# Fitting a minibinder to an excisionase-family protein

The surface this binder covers is a patch of helices bearing leucine, isoleucine and phenylalanine, bordered by loops with polar and charged side chains. It belongs to an excisionase-family DNA binding domain-containing protein from Oscillospiraceae.

Target sequence: MAKAEALYNKIFQNYPDVVGVPELMRMLSVGRQAAYQLVRSGEIRSFKVGRNIKIPKLNIIEFLISARGGNACETDHGQPPD

Starting minibinder, 72 residues: HREVAREIMRLWRRAYEEYKRNGPREMRRIVRMARRRAERAGRAPRIDAGLARIFERNPELFGAVMAVRFDQ

This is the structural model for those sequences.
């Protein structure tokens, strides 16, 4: 949590607090298919407004710092997000 | 398991040190090692495999993330 807030203030400053898939693609330099995979797998948590996928920037940052190697974020949910 | 998590953490730290010293080429090599280790471990570290793929394409992002994690 504290590390995610620190990173939030240092990277992606030109992006709003909630982004769409095109912004996610730019932020992570991934293609459309890979971006949708991250969202559908629940690796990056998101929500929908109508048909539009909305992704909190904080959730993207939490995903980036979840490269664990040692952190106890053990939850493998297994359920895809909606 | 815990041993795999420690190995991947050591690889992230080594990759970060190589990035700072020698730039992204050696960093990518070590990040690929971390990806392969995560894939061999099965499903538990699947997130680490996905992150490794992103970091290979985004060395500056890797550096920023690891600076927060390691240089604190």
């Amino acid at each position: 949590m504290a590390k995610a807030e620190a990173l939030y203030n240092k990277i992606f400053q030109n992006y709003p607090d909630v982004v769409g898939v095109p912004e996610l693609m730019r932020m992570l330099s991934v293609g459309r298919q890979a971006a949708y995979q991250l969202v559908r797998s629940g690796e990056i948590r998101s929500f929908k407004v109508g048909r539009n996928i909305k992704i909190p920037k904080l959730n993207i940052i939490e995903f980036l710092i979840s490269a664990r190697g040692g952190n106890a974020c053990e939850t493998d949910h297994g359920q895809p997000p909606d | 398991h815990r041993e795999v998590a420690r190995e991947i953490m050591r690889l992230w730290r080594r990759a970060y040190e190589e990035y700072k010293r020698n730039g992204p080429r050696e960093m990518r090599r070590i990040v690929r090692m971390a990806r392969r280790r995560a894939e061999r471990a099965g499903r538990a570290p699947r997130i680490d495999a996905g992150l490794a793929r992103i970091f290979e394409r985004n060395p500056e992002l890797f550096g920023a993330v690891m600076a927060v994690r390691f240089d604190q």

At the start, the binder's third helix sets Leu51 and Ile54 against target Phe63 and nearby residues. Binder Arg57 and Asn58 hydrogen bond around target Ser29, and the fourth helix lays Leu61, Val65 and Val68 across a surface that includes target Leu7 and Leu64.

All structures and outcomes here are computed predictions, and none has been tested in the lab. Each variant is built on, and compared with, the best design so far, called the current lead.

## 1. What do R6Y and V65S do together?

Prediction: The pair is disfavored by the calculation. Binder Val65, in helix 4, rests against target Leu7, Leu64 and Ile65, while Arg6 in helix 1 has no lasting contact. The variant cannot be placed reliably. A small polar serine plausibly suits that oily patch poorly, though either edit could contribute.

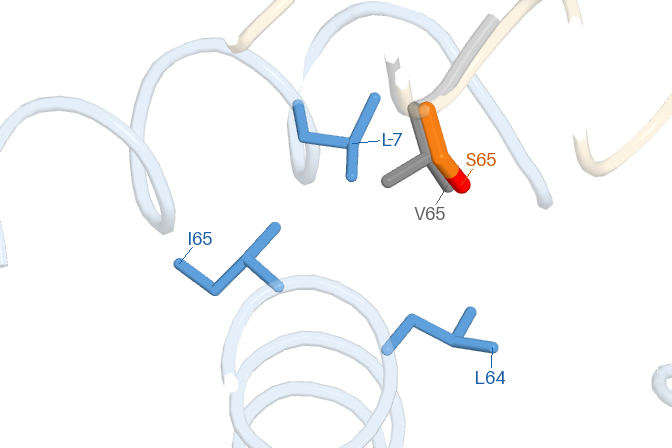
V65S overlaid on the earlier pose near target Leu7, Leu64 and Ile65, with the old side chain gray, the new one orange and target residues blue. Each close-up shows one of several predicted models, with close polar atoms joined by dashes; the text goes by what most predictions agree on, which may be fewer bonds.

## 2. How do I47T and R57K fare?

Prediction: The calculation strongly disfavors them. In binder helix 3, Ile47 grazes target Glu43, Phe63 and Ser66, and Arg57 hydrogen bonds to the backbone of target Ser29. No dependable pose emerges after the edits. Lysine keeps the charge but may miss arginine's bonding geometry, and threonine offers less nonpolar surface.

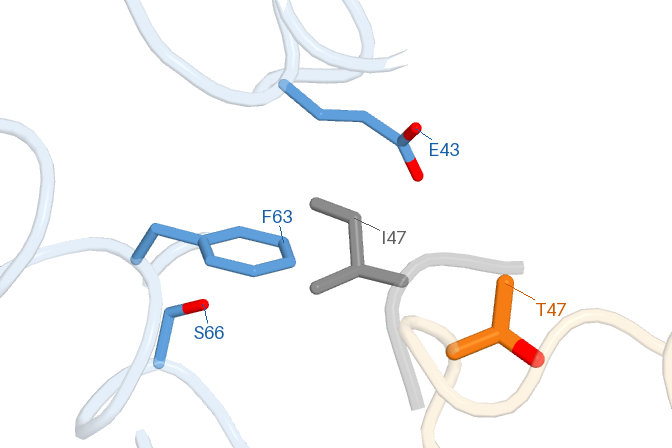
I47T overlaid on the earlier pose beside target Glu43, Phe63 and Ser66.

## 3. What happens with G50R?

Prediction: This edit is favored, and the variant becomes the current lead. Gly50 in binder helix 3 makes no consistent contact, whereas arginine lies against target Glu43 and forms a salt bridge with it. Pairing opposite charges is the likely benefit. A close approach between two positive residues, binder Arg69 and target Arg68, also disappears.

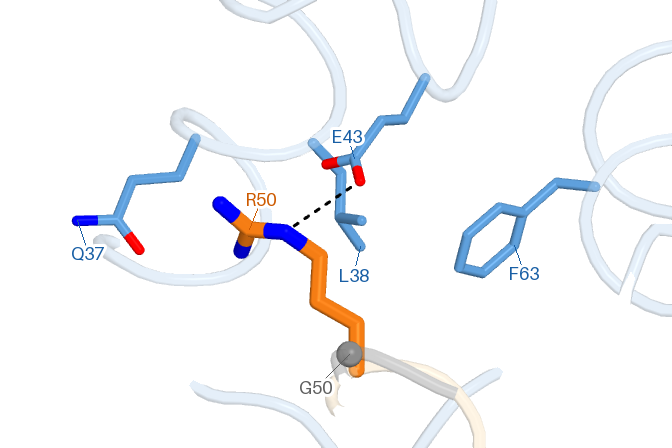
G50R with target Gln37, Leu38, Glu43 and Phe63.

## 4. What is the effect of L61W?

Prediction: It is strongly disfavored by the calculation. Leu61 in binder helix 4 nestles against target Phe12 and Leu64, and with tryptophan there the binder's placement becomes uncertain. Both side chains are hydrophobic, so the bulk of the double ring is the probable trouble.

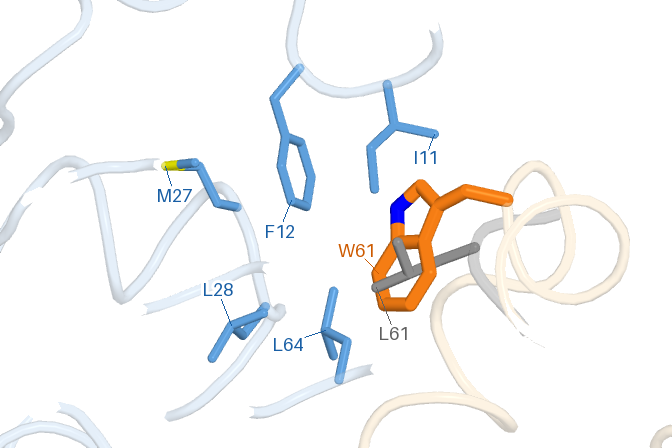
L61W among target Ile11, Phe12, Met27, Leu28 and Leu64.

## 5. How does the design respond to L51E and F55N?

Prediction: The combination is heavily disfavored. Binder Leu51 sits on target Phe63, Leu64 and Ala67, while Phe55, a turn along helix 3, brushes target Leu64. The variant has no trustworthy pose. Burying charged or polar groups without partners is costly, which may explain the result.

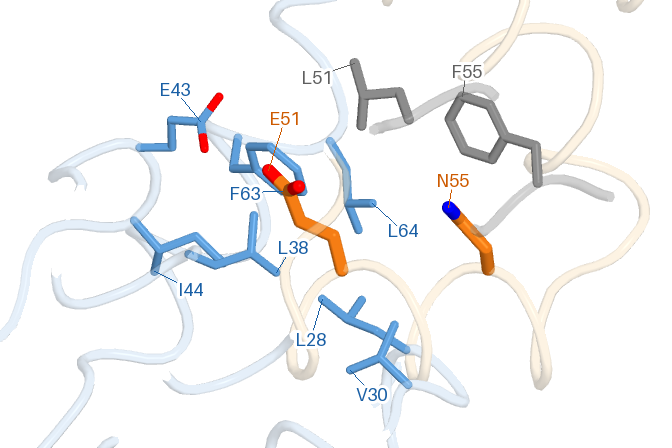
L51E and F55N overlaid on the earlier pose, with target residues including Leu28, Phe63 and Leu64.

## 6. What comes of P45D and V65L?

Prediction: The calculation disfavors this pair by a wide margin. Binder Pro45 lies in a loop with no regular target partner, and Val65 occupies the nonpolar patch around target Leu64. The new contacts cannot be read with confidence. Leucine may fit differently from valine, or losing proline may loosen the loop.

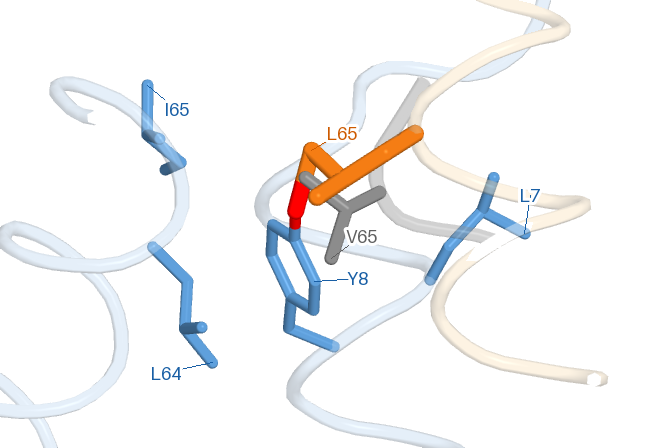
V65L beside target Leu7, Tyr8, Leu64 and Ile65.

## 7. Where do F55R and R57H leave the design?

Prediction: It is strongly disfavored. In the current lead, binder Phe55 lightly meets target Leu64 and binder Arg57 bonds to the target's Ser29 backbone. The variant settles into no reliable arrangement. Arginine would bring charge to a greasy surface, and histidine may be too short to keep the bond.

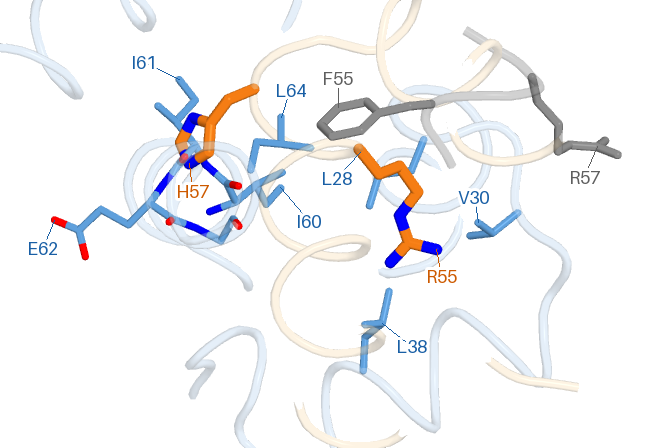
F55R and R57H overlaid on the earlier pose, with target residues including Leu28, Val30, Phe63 and Leu64.

## 8. What do H1Q and W12M change?

Prediction: These edits are disfavored by the calculation. Trp12 in binder helix 1 covers target Ala67, a contact methionine does not maintain. Binder position 1 has no persistent contact either way. Losing the broad ring is the likelier cause, and new packing between binder Arg69 and target Arg68 apparently fails to compensate.

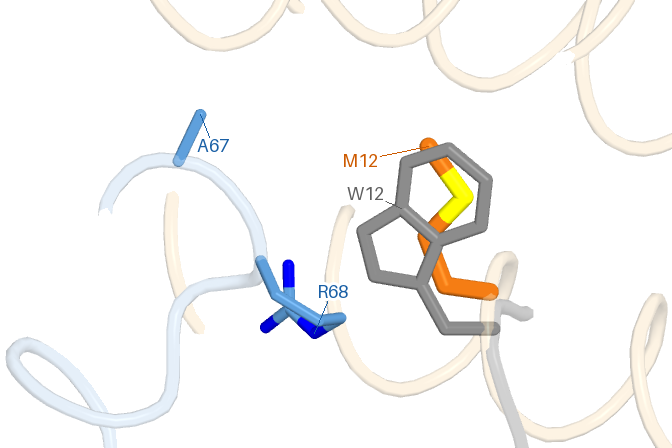
W12M near target Ala67 and Arg68.

## 9. How do W12V and N58I compare with the current lead?

Prediction: The calculation heavily disfavors them. Asn58, in the binder loop after helix 3, hydrogen bonds to target Ser29 and the backbone of target Leu28. Isoleucine's side chain cannot make such bonds, and valine may fall short of target Ala67, which Trp12 reaches. With the resulting pose uncertain, both explanations are tentative.

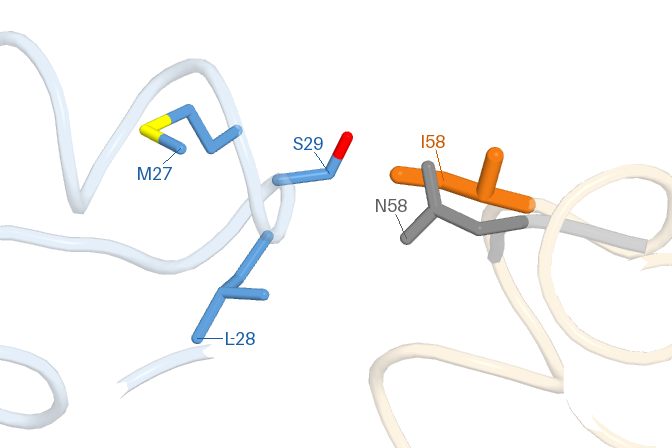
N58I overlaid on the earlier pose by target Met27, Leu28 and Ser29.

## 10. What follows from I8L and D48P?

Prediction: This variant is disfavored. Binder Ile8 in helix 1 leans on target Gly69, and Asp48 in helix 3 hydrogen bonds to that glycine's backbone. Leucine loses the first contact, while proline only skims target Ala67 and Ala72. Binder Val65 also parts from target Ile65. A looser hold on the target loop probably contributes.

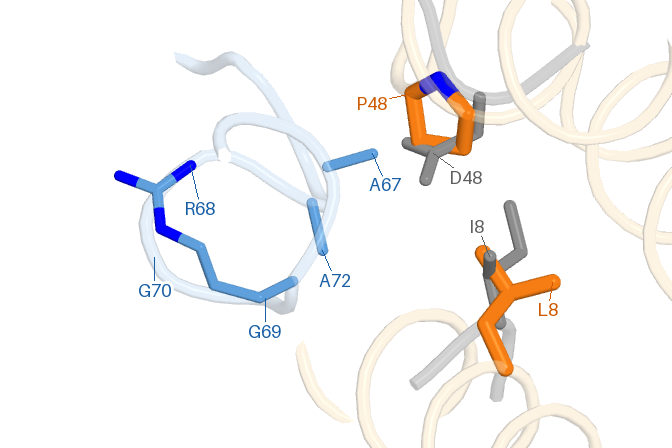
I8L and D48P with target Ala67, Arg68, Gly69, Gly70 and Ala72.

## 11. What about A44F with N58V?

Prediction: Together they are strongly disfavored by the calculation. Binder Ala44 is a loop residue without a stable contact, whereas Asn58 bonds to target Leu28 and Ser29. No credible pose results. This second nonpolar replacement suggests that asparagine's hydrogen bonding matters, although neither variant tests it alone.

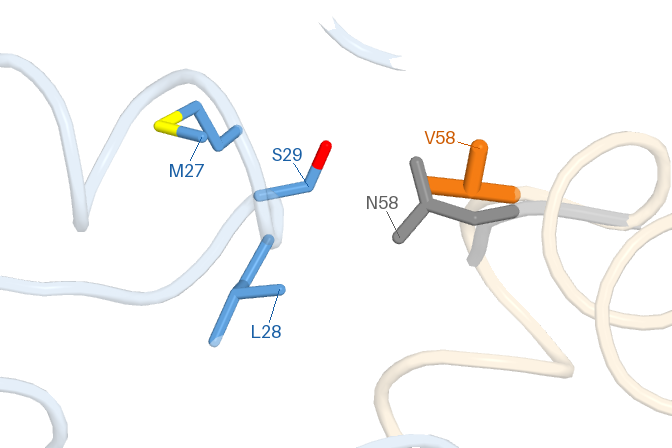
N58V overlaid on the earlier pose by target Met27, Leu28 and Ser29.

## 12. How do R2K and R50Y turn out?

Prediction: They are disfavored by a large margin. Binder Tyr50 hydrogen bonds to target Gln37 and lies against it and Leu38, but gives up arginine's salt bridge to target Glu43. Binder Asn58 also loses its bond to target Leu28. Position 2 of the binder has no regular contact before or after, so the lost charge pair seems the main cost.

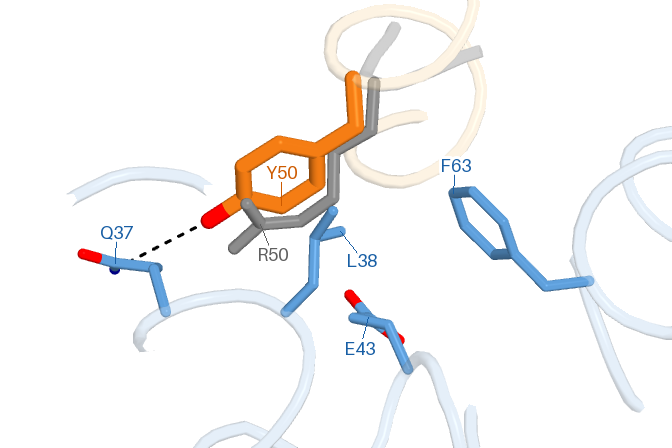
R50Y with target Gln37, Leu38, Glu43 and Phe63.

## 13. What results from P45F and R69I?

Prediction: The calculation favors the pair, and both edits join G50R in the current lead. Unlike proline, binder Phe45 reaches from its loop to lie on target Gly69 and Gly70. In helix 4, Ile69 trades arginine's hydrogen bond to the target's Ala67 backbone for packing against target Ile65, and its own backbone bonds to target Lys3.

Glycines leave backbone exposed for a flat ring to cover, and isoleucine suits a nonpolar neighbor, so either edit could supply the gain.

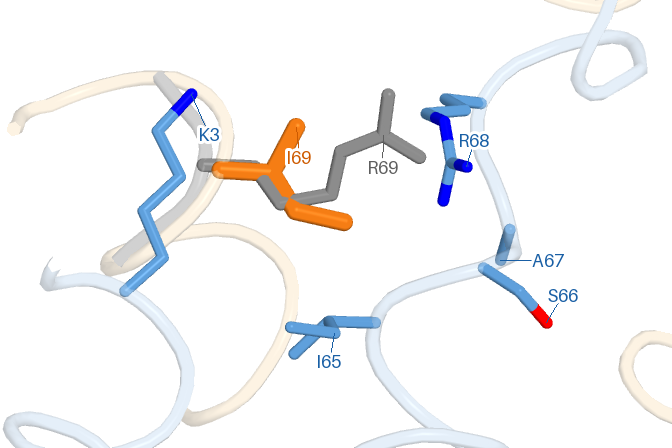
R69I with target Lys3, Ile65, Ser66, Ala67 and Arg68.

## 14. What do A5Q and L51V bring?

Prediction: The result is disfavored by the calculation. In binder helix 1, Ala5 only grazes target Gly69 and Cys73, while glutamine rests on Gly69 and bonds to its backbone. Binder Val51 keeps leucine's partners, target Phe63, Leu64 and Ala67. The contacts do not explain the decline, though the shorter valine may fill the site less snugly.

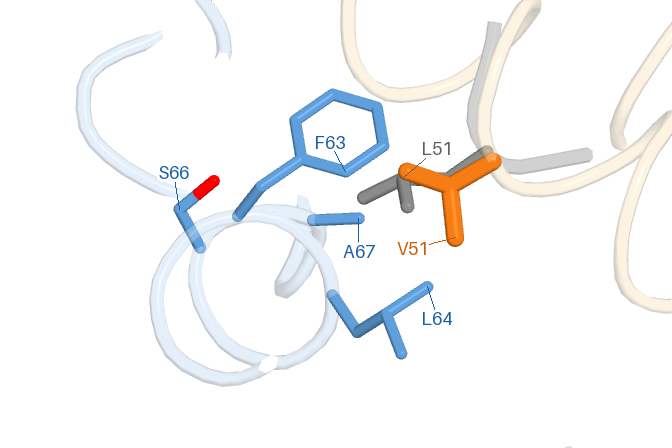
L51V against target Phe63, Leu64, Ser66 and Ala67.

## 15. How does pairing D48A with V65I play out?

Prediction: The calculation disfavors it. Binder Ile65 touches target Leu7, Leu64 and Ile65, where the current lead's valine holds only Leu64. However, binder Ala48 loses aspartate's hydrogen bonds to the backbone of target Gly69 and Gly70, and binder Ile8 and Ile69 lose contacts with target Gly69 and Lys3, respectively. Those losses may outweigh the added packing.

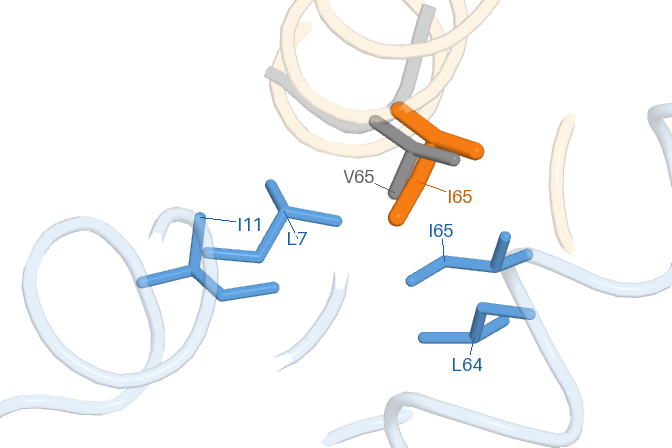
V65I beside target Leu7, Ile11, Leu64 and Ile65.

## 16. What is the outcome of A64L and V68G?

Prediction: This variant is heavily disfavored. In binder helix 4, Leu64 turns alanine's faint touch on target Ile11 into real packing. Yet Gly68 scarcely reaches target Leu7, where valine lies against both Lys3 and Leu7. Glycine removes a side chain and tends to destabilize helices, making it the likelier cause.

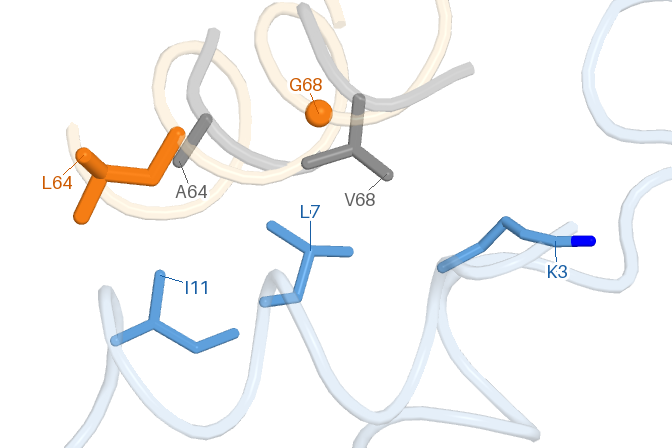
A64L and V68G with target Lys3, Leu7 and Ile11.

## 17. How do R46Y and V65K affect the design?

Prediction: The calculation strongly disfavors them. In binder helix 3, Tyr46 replaces arginine's salt bridge to target Glu43 with a hydrogen bond. Binder Lys65 bonds to the backbone of target Leu64 and Ile65 in place of valine's nonpolar contact. The binder shifts, meeting target Tyr8 while its Trp12 leaves target Ala67. Losing a charge pair and putting charge on an oily patch could both be responsible.

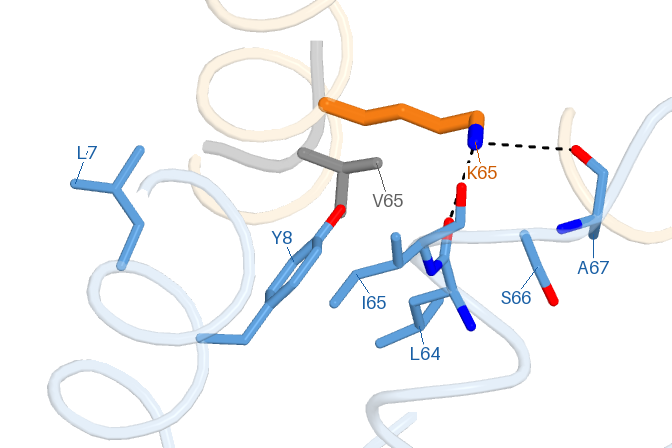
V65K with target residues including Leu7, Tyr8, Leu64 and Ile65.

## 18. What happens with H1S and A5S?

Prediction: The pair is favored by the calculation and enters the current lead. Binder Ser5 sits against target Gly69 and hydrogen bonds to its backbone, where alanine makes only glancing contact. Binder position 1 still has no lasting partner, and binder Leu61 loses contact with target Phe12. The hydroxyl on Ser5 is the plausible benefit, though it is not tested alone.

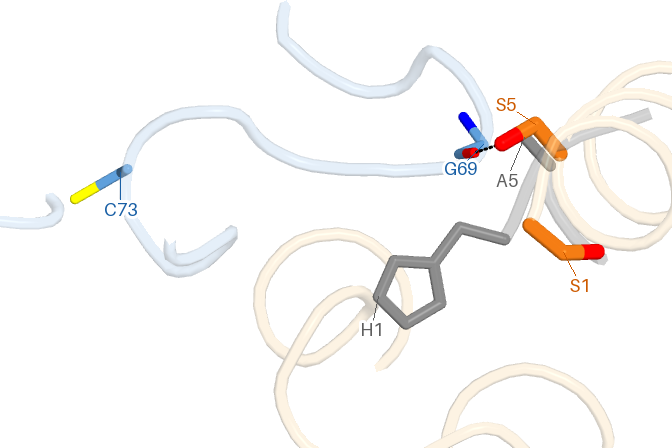
A5S and H1S, with target Gly69 and Cys73.

## What this target wants from a binder

The best design overall is variant 18, which carries H1S, A5S, P45F, G50R and R69I. The calculation strongly favors it over the start, and its interface is predicted with confidence.

Final sequence: SREVSREIMRLWRRAYEEYKRNGPREMRRIVRMARRRAERAGRAFRIDARLARIFERNPELFGAVMAVIFDQ

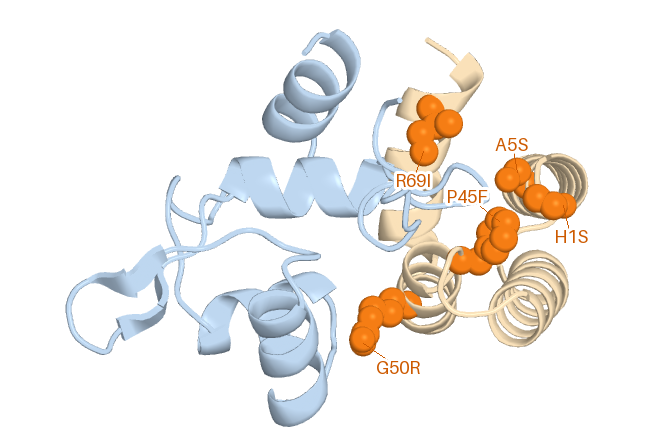
The final complex, with the target pale blue, the binder pale orange and side chains that differ from the start as orange spheres.

The predictions favor a nonpolar center with closely matched side chains. Binder Leu51, Ile54, Phe55 and Leu61 cover the area around target Phe63 and Leu64, while binder Val65, Val68 and Ile69 extend that cover toward target Leu7 and Ile65. Tryptophan at binder position 61 is disfavored on its own. Every variant replacing binder Leu51 or Val65 also falls behind, though each carries a second edit.

Around that center, the predictions favor specific polar partners: binder Arg50 for target Glu43, and binder Arg57 and Asn58 for target Ser29. Along the target loop from Ala67 to Gly70, they favor packing from binder Ile8, Trp12 and Phe45, with hydrogen bonds from binder Ser5 and Asp48.

The same results argue against putting charge in the nonpolar center, glycine at binder position 68, or nonpolar side chains at binder positions 48 and 58. Among the favored edits, only G50R is tested alone, making a positive partner for target Glu43 the most directly supported addition.